# Designing a nanobody against 5-carboxymethyl-2-hydroxymuconate isomerase

A lone tryptophan marks a mostly helical site on 5-carboxymethyl-2-hydroxymuconate isomerase from a Paracoccaceae bacterium, the target of this nanobody. Every structure here is predicted, and each binding outcome is inferred from those models rather than measured.

Target sequence: MAHLSIEYSENLGRQVDMAAFCEVARQAMAGSGTFPLAGIRVRAYCADHVAIGDGGDDLAFADLILRMGKGRDEATRLQVVEAVYAALENWVRPQITMPFALSLELVEINYPFAEKRLNTIRPALLARGAENV

Starting nanobody: QVQLQESGGGLVQAGGSLRVSCAASGRRANRYTLAWFRQAPGKEREFLAAMNIAGIPKYGDSVRGRFTISRDYAKNSVDLQLDGLRPEDTAVYYCAAGSMYATRFGAEEFEYWGQGTQVTVSS

Backbone model:
């Protein structure tokens, strides 16, 4: 499993296409070589209410949590964090006109307290001829 | 919705190098996969390289190791560095733009095309 959860301030969504933001993240995760394609799931949630910094309404953020399976060493986990973060930073920075914070944290899924046996995505991708499923 | 302008073509000796550039302009130009193709007379357009919106490159088999694609998000440009050029690399080089969701790189996947820039490699 490789889940990216994105929480963002509404004012970011007024300047940035958040569907494209999700796709940049998906492509960066896919391109890292670390994740089977069938396990990549990206989603974004707009925060209805925020309070940021000094309380100004011109401050924006996107806060990212990447949840991945155990078994990768520290060097691999750091490389994934940098790959995803750099892709998003490079794509988003020219579009932002407000003070903005982008943060990403990688968390390992706490096995054995996780279950995923219902999955029809993997067989569907195999049927399409996808690689690294 | 996006306009593509190639530049940097020209005449070069075999074994030489050349850099071709593509400026992408227009509304939402940063939301496209950008690619380079080439077409020699009487042949179909050949995929050379693409750069997705996350900055991940993909290369065609015939040019792997010789050509390098790069993307500048601030300028909305994509460059192709052509190294180890051979006379058979002589062609018109085209920039193309396609959906950020595309997973294949055949010419039919690309909606917007530049006018092309001529690259001629002499022996």
């Amino acid at each position: 499993m490789a889940h990216l959860s994105i929480e963002y301030s509404e004012n970011l969504g007024r300047q940035v296409d958040m569907a494209a933001f999700c796709e940049v993240a998906r492509q960066a995760m896919a391109g890292s070589g670390t994740f089977p394609l069938a396990g990549i799931r990206v989603r974004a949630y707009c925060a209805d209410h925020v309070a940021i910094g000094d309380g100004g309404d011109d401050l924006a953020f996107a806060d990212l949590i990447l949840r991945m399976g155990k078994g990768r060493d520290e060097a691999t986990r750091l490389q994934v964090v940098e790959a995803v973060y750099a892709a998003l930073e490079n794509w988003v920075r020219p579009q932002i006109t407000m003070p903005f914070a982008l943060s990403l944290e990688l968390v390992e899924i706490n096995y054995p307290f996780a279950e995923k046996r219902l999955n029809t995505i993997r067989p569907a991708l195999l049927a399409r001829g996808a690689e690294n499923v | 919705q996006v306009q593509l302008q190639e530049s940097g073509g020209g005449l070069v000796q075999a074994g030489g190098s050349l850099r071709v550039s593509c400026a992408a302009s227009g509304r939402r130009a940063n939301r496209y996969t950008l690619a380079w193709f080439r077409q020699a007379p009487g042949k179909e357009r050949e995929f050379l390289a693409a750069m997705n919106i996350a900055g991940i490159p993909k290369y065609g088999d015939s040019v792997r190791g010789r050509f390098t694609i790069s993307r500048d998000y601030a300028k909305n440009s994509v460059d192709l560095q052509l190294d180890g050029l051979r006379p058979e690399d002589t062609a018109v080089y085209y920039c193309a733009a396609g959906s950020m969701y595309a997973t294949r790189f055949g010419a039919e996947e690309f909606e917007y095309w530049g006018q092309g820039t001529q690259v001629t490699v002499s022996s």

Residues are numbered sequentially along each chain, without an antibody numbering scheme. Each substitution is made in the nanobody, on the best design so far, and is judged against that design.

## Trial 1: N30Y

What happens when asparagine 30 in CDR1 becomes tyrosine?

Result: Computed binding goes up, and N30Y is kept. Asparagine offers only a backbone hydrogen bond to target W91. Tyrosine retains that bond and rests against target W91, P94 and Q95, probably burying more nonpolar surface.

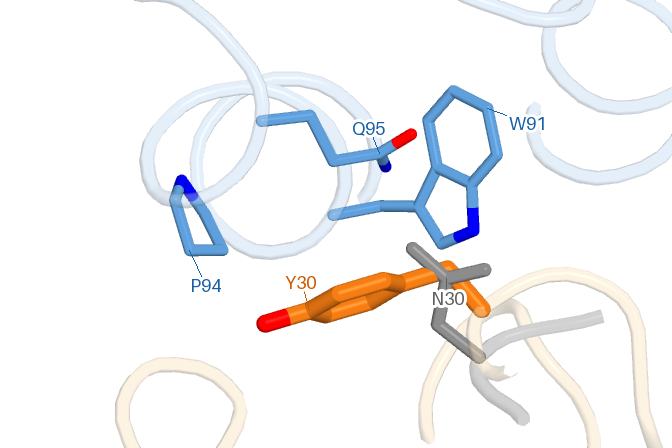
N30Y beside target W91, P94 and Q95, with the old side chain gray, the new one orange and target residues blue. Only one of the repeated predictions is pictured each time, with dashes for its possible hydrogen bonds; some don't hold up in repeat predictions, and the text doesn't count them.

## Trial 2: M100V

How does valine fare in place of methionine 100 in CDR3?

Result: Predicted binding is greatly reduced, so M100 stays. Methionine lies against target A20 and E23, with a backbone hydrogen bond to Q27. The variant cannot be placed reliably; perhaps short, branched valine lacks the necessary reach.

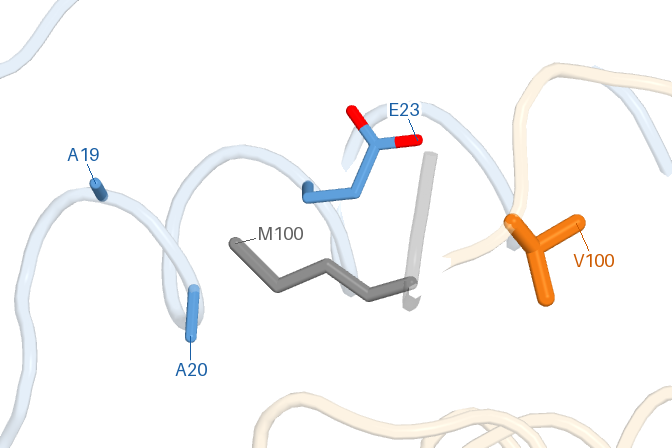
M100V laid onto the earlier design's pose, near target A19, A20 and E23.

## Trial 3: Y30I

What does exchanging tyrosine 30 for isoleucine do?

Result: The variant underperforms in silico, and Y30 remains. Isoleucine preserves the backbone bond to target W91 and the contact with Q95, but no longer nestles against W91 or P94. Hydrophobicity alone seems insufficient.

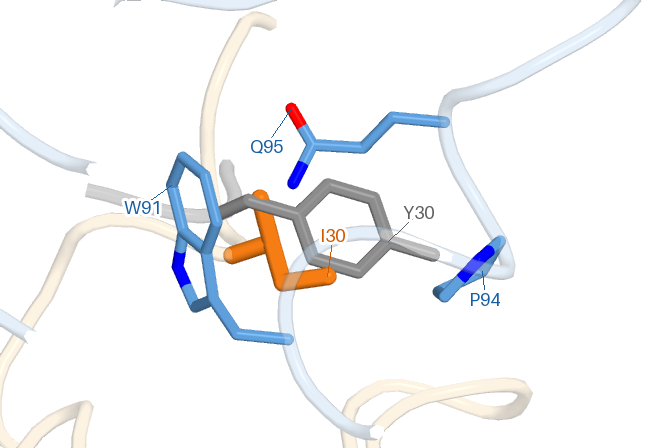
Y30I with target W91, P94 and Q95.

## Trial 4: I53L

What follows when isoleucine 53 in CDR2 becomes its isomer, leucine?

Result: Predicted binding is improved, and I53L is carried forward. Isoleucine touches target E23 and V24, whereas leucine meets A20, V24 and W91. Nanobody L53 and A54 also both gain backbone hydrogen bonds to target Q27. Moving the branch farther from the backbone may let the loop settle against the helix.

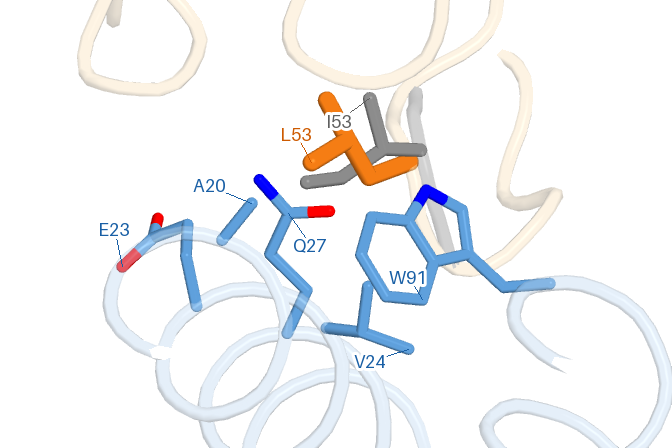
I53L among target A20, E23, V24, Q27 and W91.

## Trial 5: A107E

What is the effect of glutamate replacing alanine 107 in CDR3?

Result: Predicted binding is essentially unchanged, and A107 stays. Neither residue touches the target consistently, which probably explains why the added charge matters little.

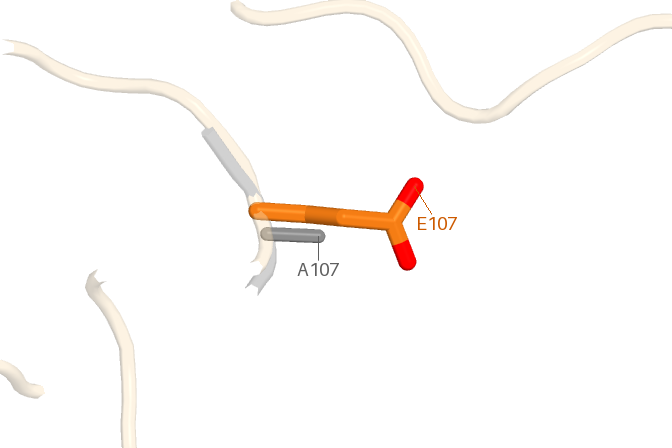
A107E, with no target residue close enough to be drawn.

## Trial 6: R31A

How does the design respond when arginine 31 in CDR1 becomes alanine?

Result: Computed binding holds about level, and the substitution is not adopted. Arginine forms a salt bridge with target D17, while alanine only grazes D17 and A20. This bridge appears dispensable, as is common where water competes for charged groups.

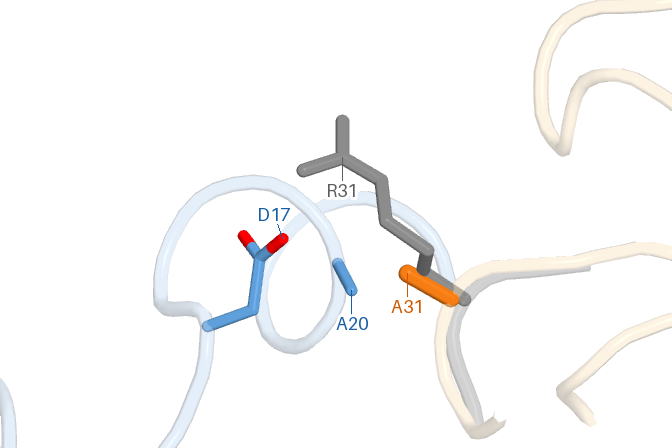
R31A near target D17 and A20.

## Trial 7: N52R

What comes of putting arginine in place of asparagine 52 in CDR2?

Result: N52R is predicted to impair binding severely and is dropped. Asparagine sits against target Q27, but the variant yields no dependable model of the complex. There may be too little room for a long, charged side chain.

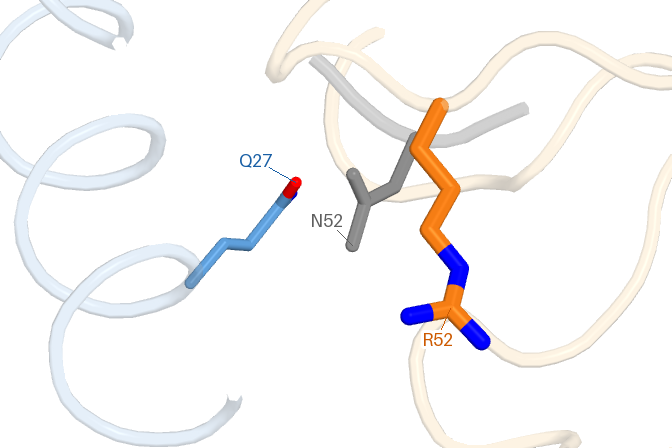
N52R beside target Q27.

## Trial 8: Y30M

How does methionine compare with tyrosine at position 30?

Result: The two perform about equally in silico, so Y30 stays. Methionine loses target P94 but keeps the backbone bond to W91 and lies against both W91 and Q95. This suggests that neither an aromatic ring nor the P94 contact is essential.

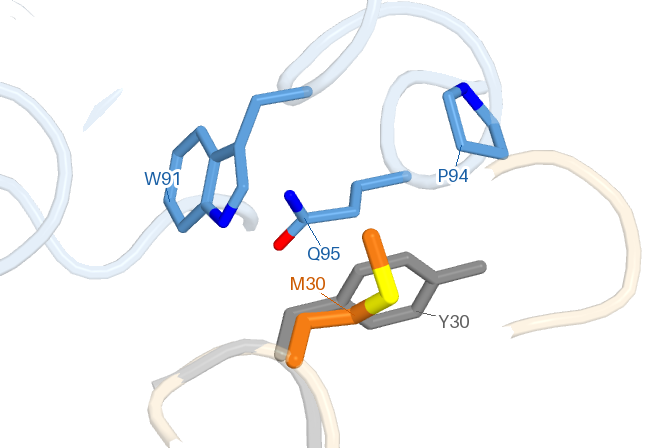
Y30M with target W91, P94 and Q95.

## Trial 9: Y30D

What if tyrosine 30 becomes aspartate?

Result: Computed binding goes down sharply, and Y30D is discarded. The backbone bond to target W91 survives, but the packing against W91, P94 and Q95 disappears. A short, charged side chain seems poorly suited to this largely nonpolar patch.

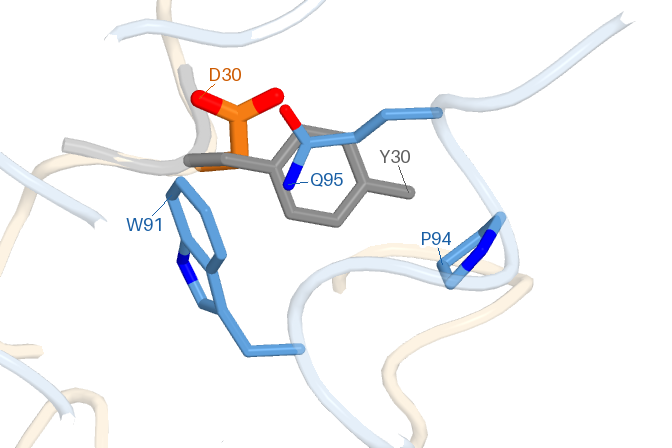
Y30D near target W91, P94 and Q95.

## Trial 10: Y30L

How does leucine perform in place of tyrosine 30?

Result: Predicted binding is reduced, so tyrosine is retained. Like isoleucine, leucine keeps the backbone bond to target W91, but its side chain meets only Q95. Set beside methionine, this points to packing against W91 as the important difference.

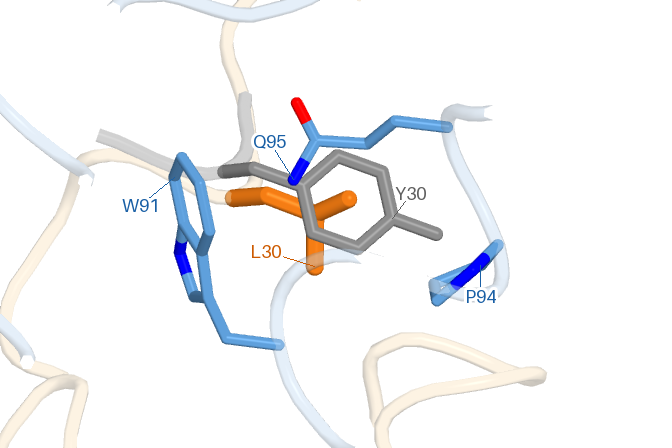
Y30L beside target W91, P94 and Q95.

## Trial 11: L53M

What happens when methionine replaces leucine 53?

Result: The variant heavily underperforms in silico, and L53 stays. Leucine touches target A20, V24 and W91, with a backbone bond to Q27. Methionine gives no trustworthy binding arrangement, possibly because its longer, flexible chain cannot reproduce leucine's compact fit.

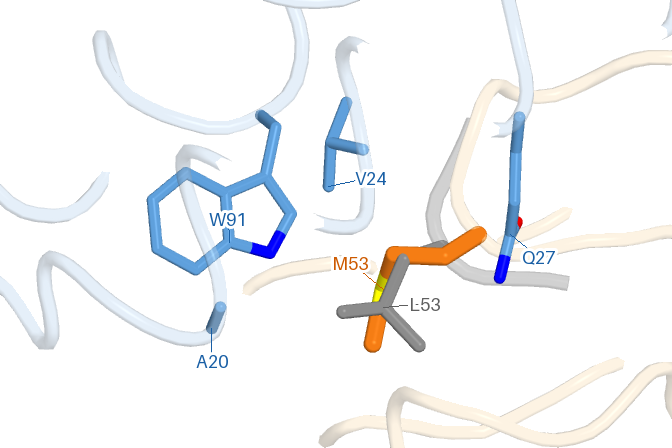
L53M with target A20, V24, Q27 and W91.

## Trial 12: L53F

What does phenylalanine do in place of leucine 53?

Result: Computed binding goes down steeply, and L53F is set aside. The complex becomes too uncertain to assign new contacts. The rigid ring may be too bulky for the space leucine occupies among target A20, V24 and W91.

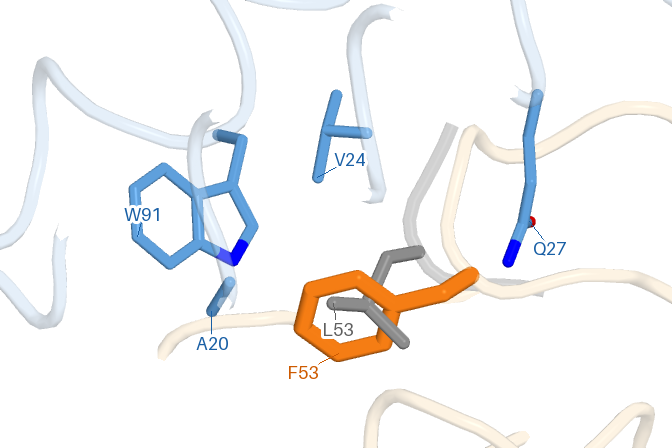
L53F near target A20, V24, Q27 and W91.

## Trial 13: Y101R

What follows when tyrosine 101 in CDR3 becomes arginine?

Result: The variant outperforms the best design so far in silico, and Y101R joins N30Y and I53L. Tyrosine simply leans on target E23; arginine keeps that contact and adds a salt bridge to it. The charge pairing plausibly explains the gain, even though nanobody L53 loses touch with target W91.

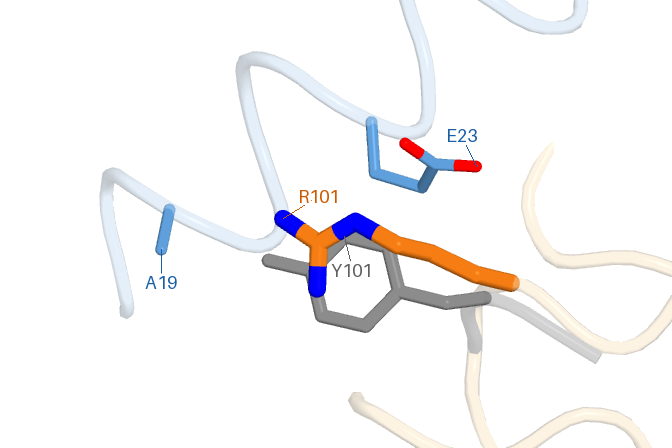
Y101R beside target A19 and E23.

## Trial 14: L53I

With R101 present, what does returning position 53 to isoleucine do?

Result: L53I is predicted to impair binding, so leucine remains. Isoleucine keeps target A20 and V24 and adds E23, yet nanobody positions 53 and 54 both lose their backbone bonds to target Q27. Those bonds appear to matter more than the extra contact.

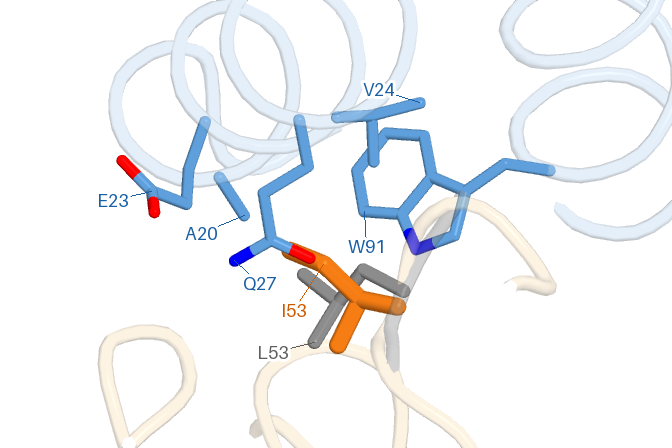
L53I among target A20, E23, V24, Q27 and W91.

## Trial 15: A54R

How does arginine fare in place of alanine 54 in CDR2?

Result: Predicted binding is sharply reduced, and A54 stays. Alanine tucks against target V24, Q27 and A28, with a backbone bond to Q27. The variant has no reliable placement, probably because arginine overfills this snug spot.

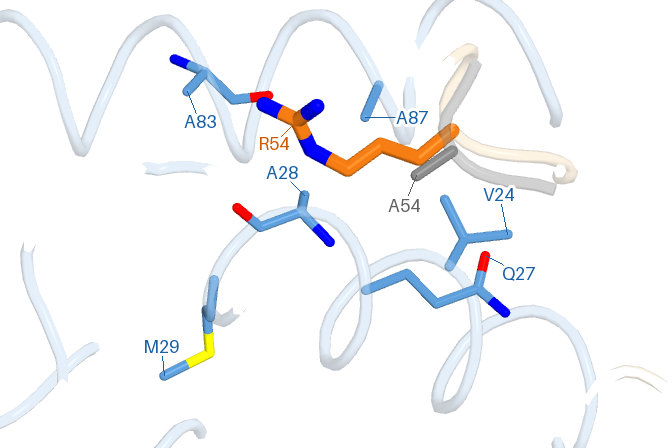
A54R laid onto the earlier design's pose, with target V24, Q27, A28, M29, A83 and A87.

## Trial 16: Y30N

What is the effect of restoring asparagine at position 30?

Result: Computed binding goes down a long way, and Y30 is retained. Asparagine keeps the backbone bond to target W91 and hydrogen-bonds to Q95, but gives up tyrosine's packing against W91, P94 and Q95. Elsewhere, nanobody L53 trades target A20 for W91, nanobody I56 gains target G31, and nanobody M100 loses target A19. The new polar bond apparently cannot replace the lost packing.

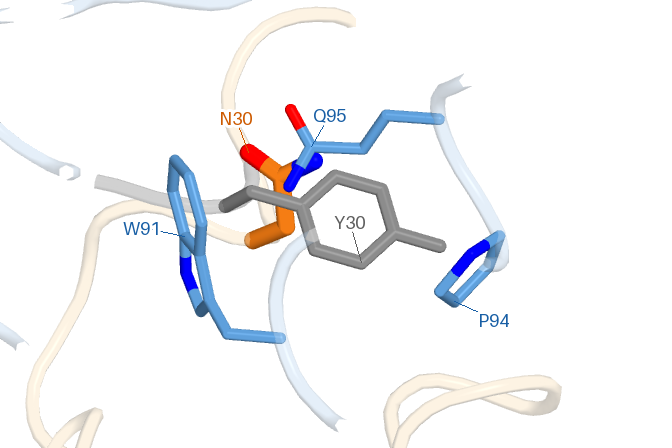
Y30N with target W91, P94 and Q95.

## Trial 17: Y30W

How does tryptophan compare with tyrosine 30?

Result: Predicted binding is about unchanged, so tyrosine stays. Tryptophan makes the same backbone bond to target W91 and likewise covers W91, P94 and Q95. Its larger ring system finds no additional partner.

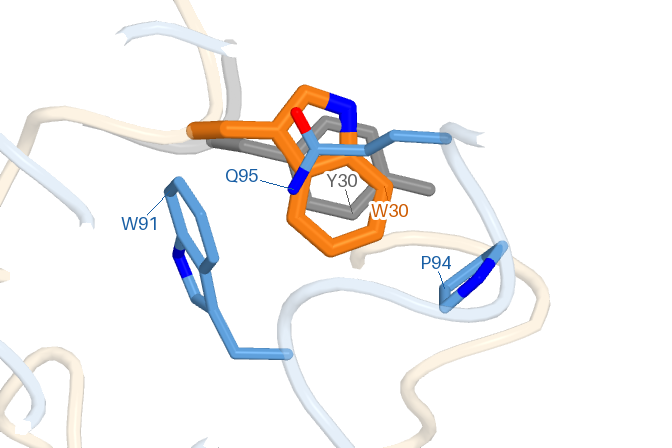
Y30W beside target W91, P94 and Q95.

## Trial 18: L53N

What if leucine 53 becomes asparagine?

Result: The variant underperforms by a wide margin in silico and is rejected. Leucine contacts target A20 and V24 and has a backbone bond to Q27, whereas asparagine leaves the binding geometry uncertain. Although similar in shape, its polar amide is probably a poor match for these nonpolar side chains.

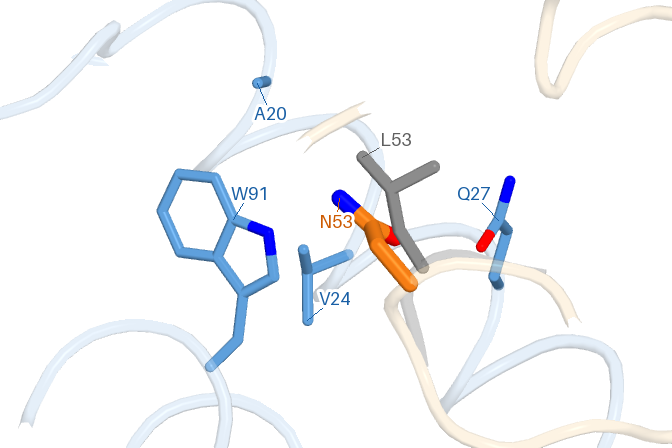
L53N laid onto the earlier design's pose, near target A20, V24, Q27 and W91.

## The final design: N30Y, I53L and Y101R

The overall best design carries these three substitutions. Its predicted binding is greatly improved over the start, and its interface is modelled with confidence.

Final nanobody: QVQLQESGGGLVQAGGSLRVSCAASGRRAYRYTLAWFRQAPGKEREFLAAMNLAGIPKYGDSVRGRFTISRDYAKNSVDLQLDGLRPEDTAVYYCAAGSMRATRFGAEEFEYWGQGTQVTVSS

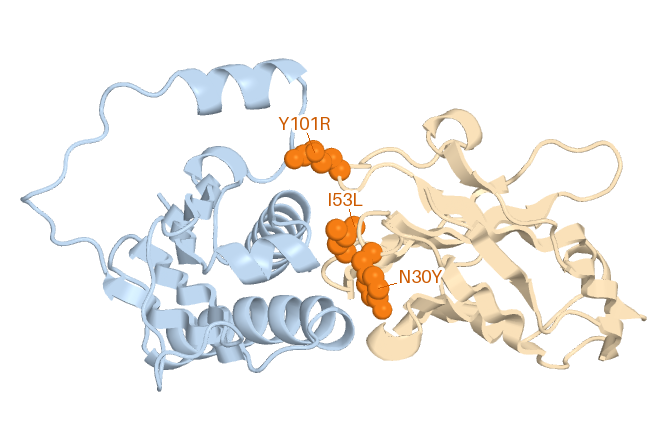
The final complex, with the target pale blue, the nanobody pale orange and the side chains changed by N30Y, I53L and Y101R as orange spheres.

## What this target wants from a binder

At nanobody position 30, the predictions favor a side chain that lies against target W91: tyrosine, tryptophan or methionine. Leucine and isoleucine fall short, and aspartate and asparagine fare much worse.

In CDR2, they favor a close fit around target V24 and Q27, with asparagine at 52, leucine at 53 and alanine at 54, the last two making backbone bonds to Q27. The substitutions to avoid are arginine at 52 or 54 and methionine, phenylalanine or asparagine at 53, where even isoleucine carries a cost.

In CDR3, they favor methionine over valine at 100, stretching along target A19, A20 and E23, and a positively charged arginine at 101 to pair with target E23.

Nanobody positions 31 and 107 tolerate the substitutions tried. In the final model, nanobody R28 also forms a salt bridge with target D17, and framework Y73 rests on target N90 and W91, but their contributions are untested.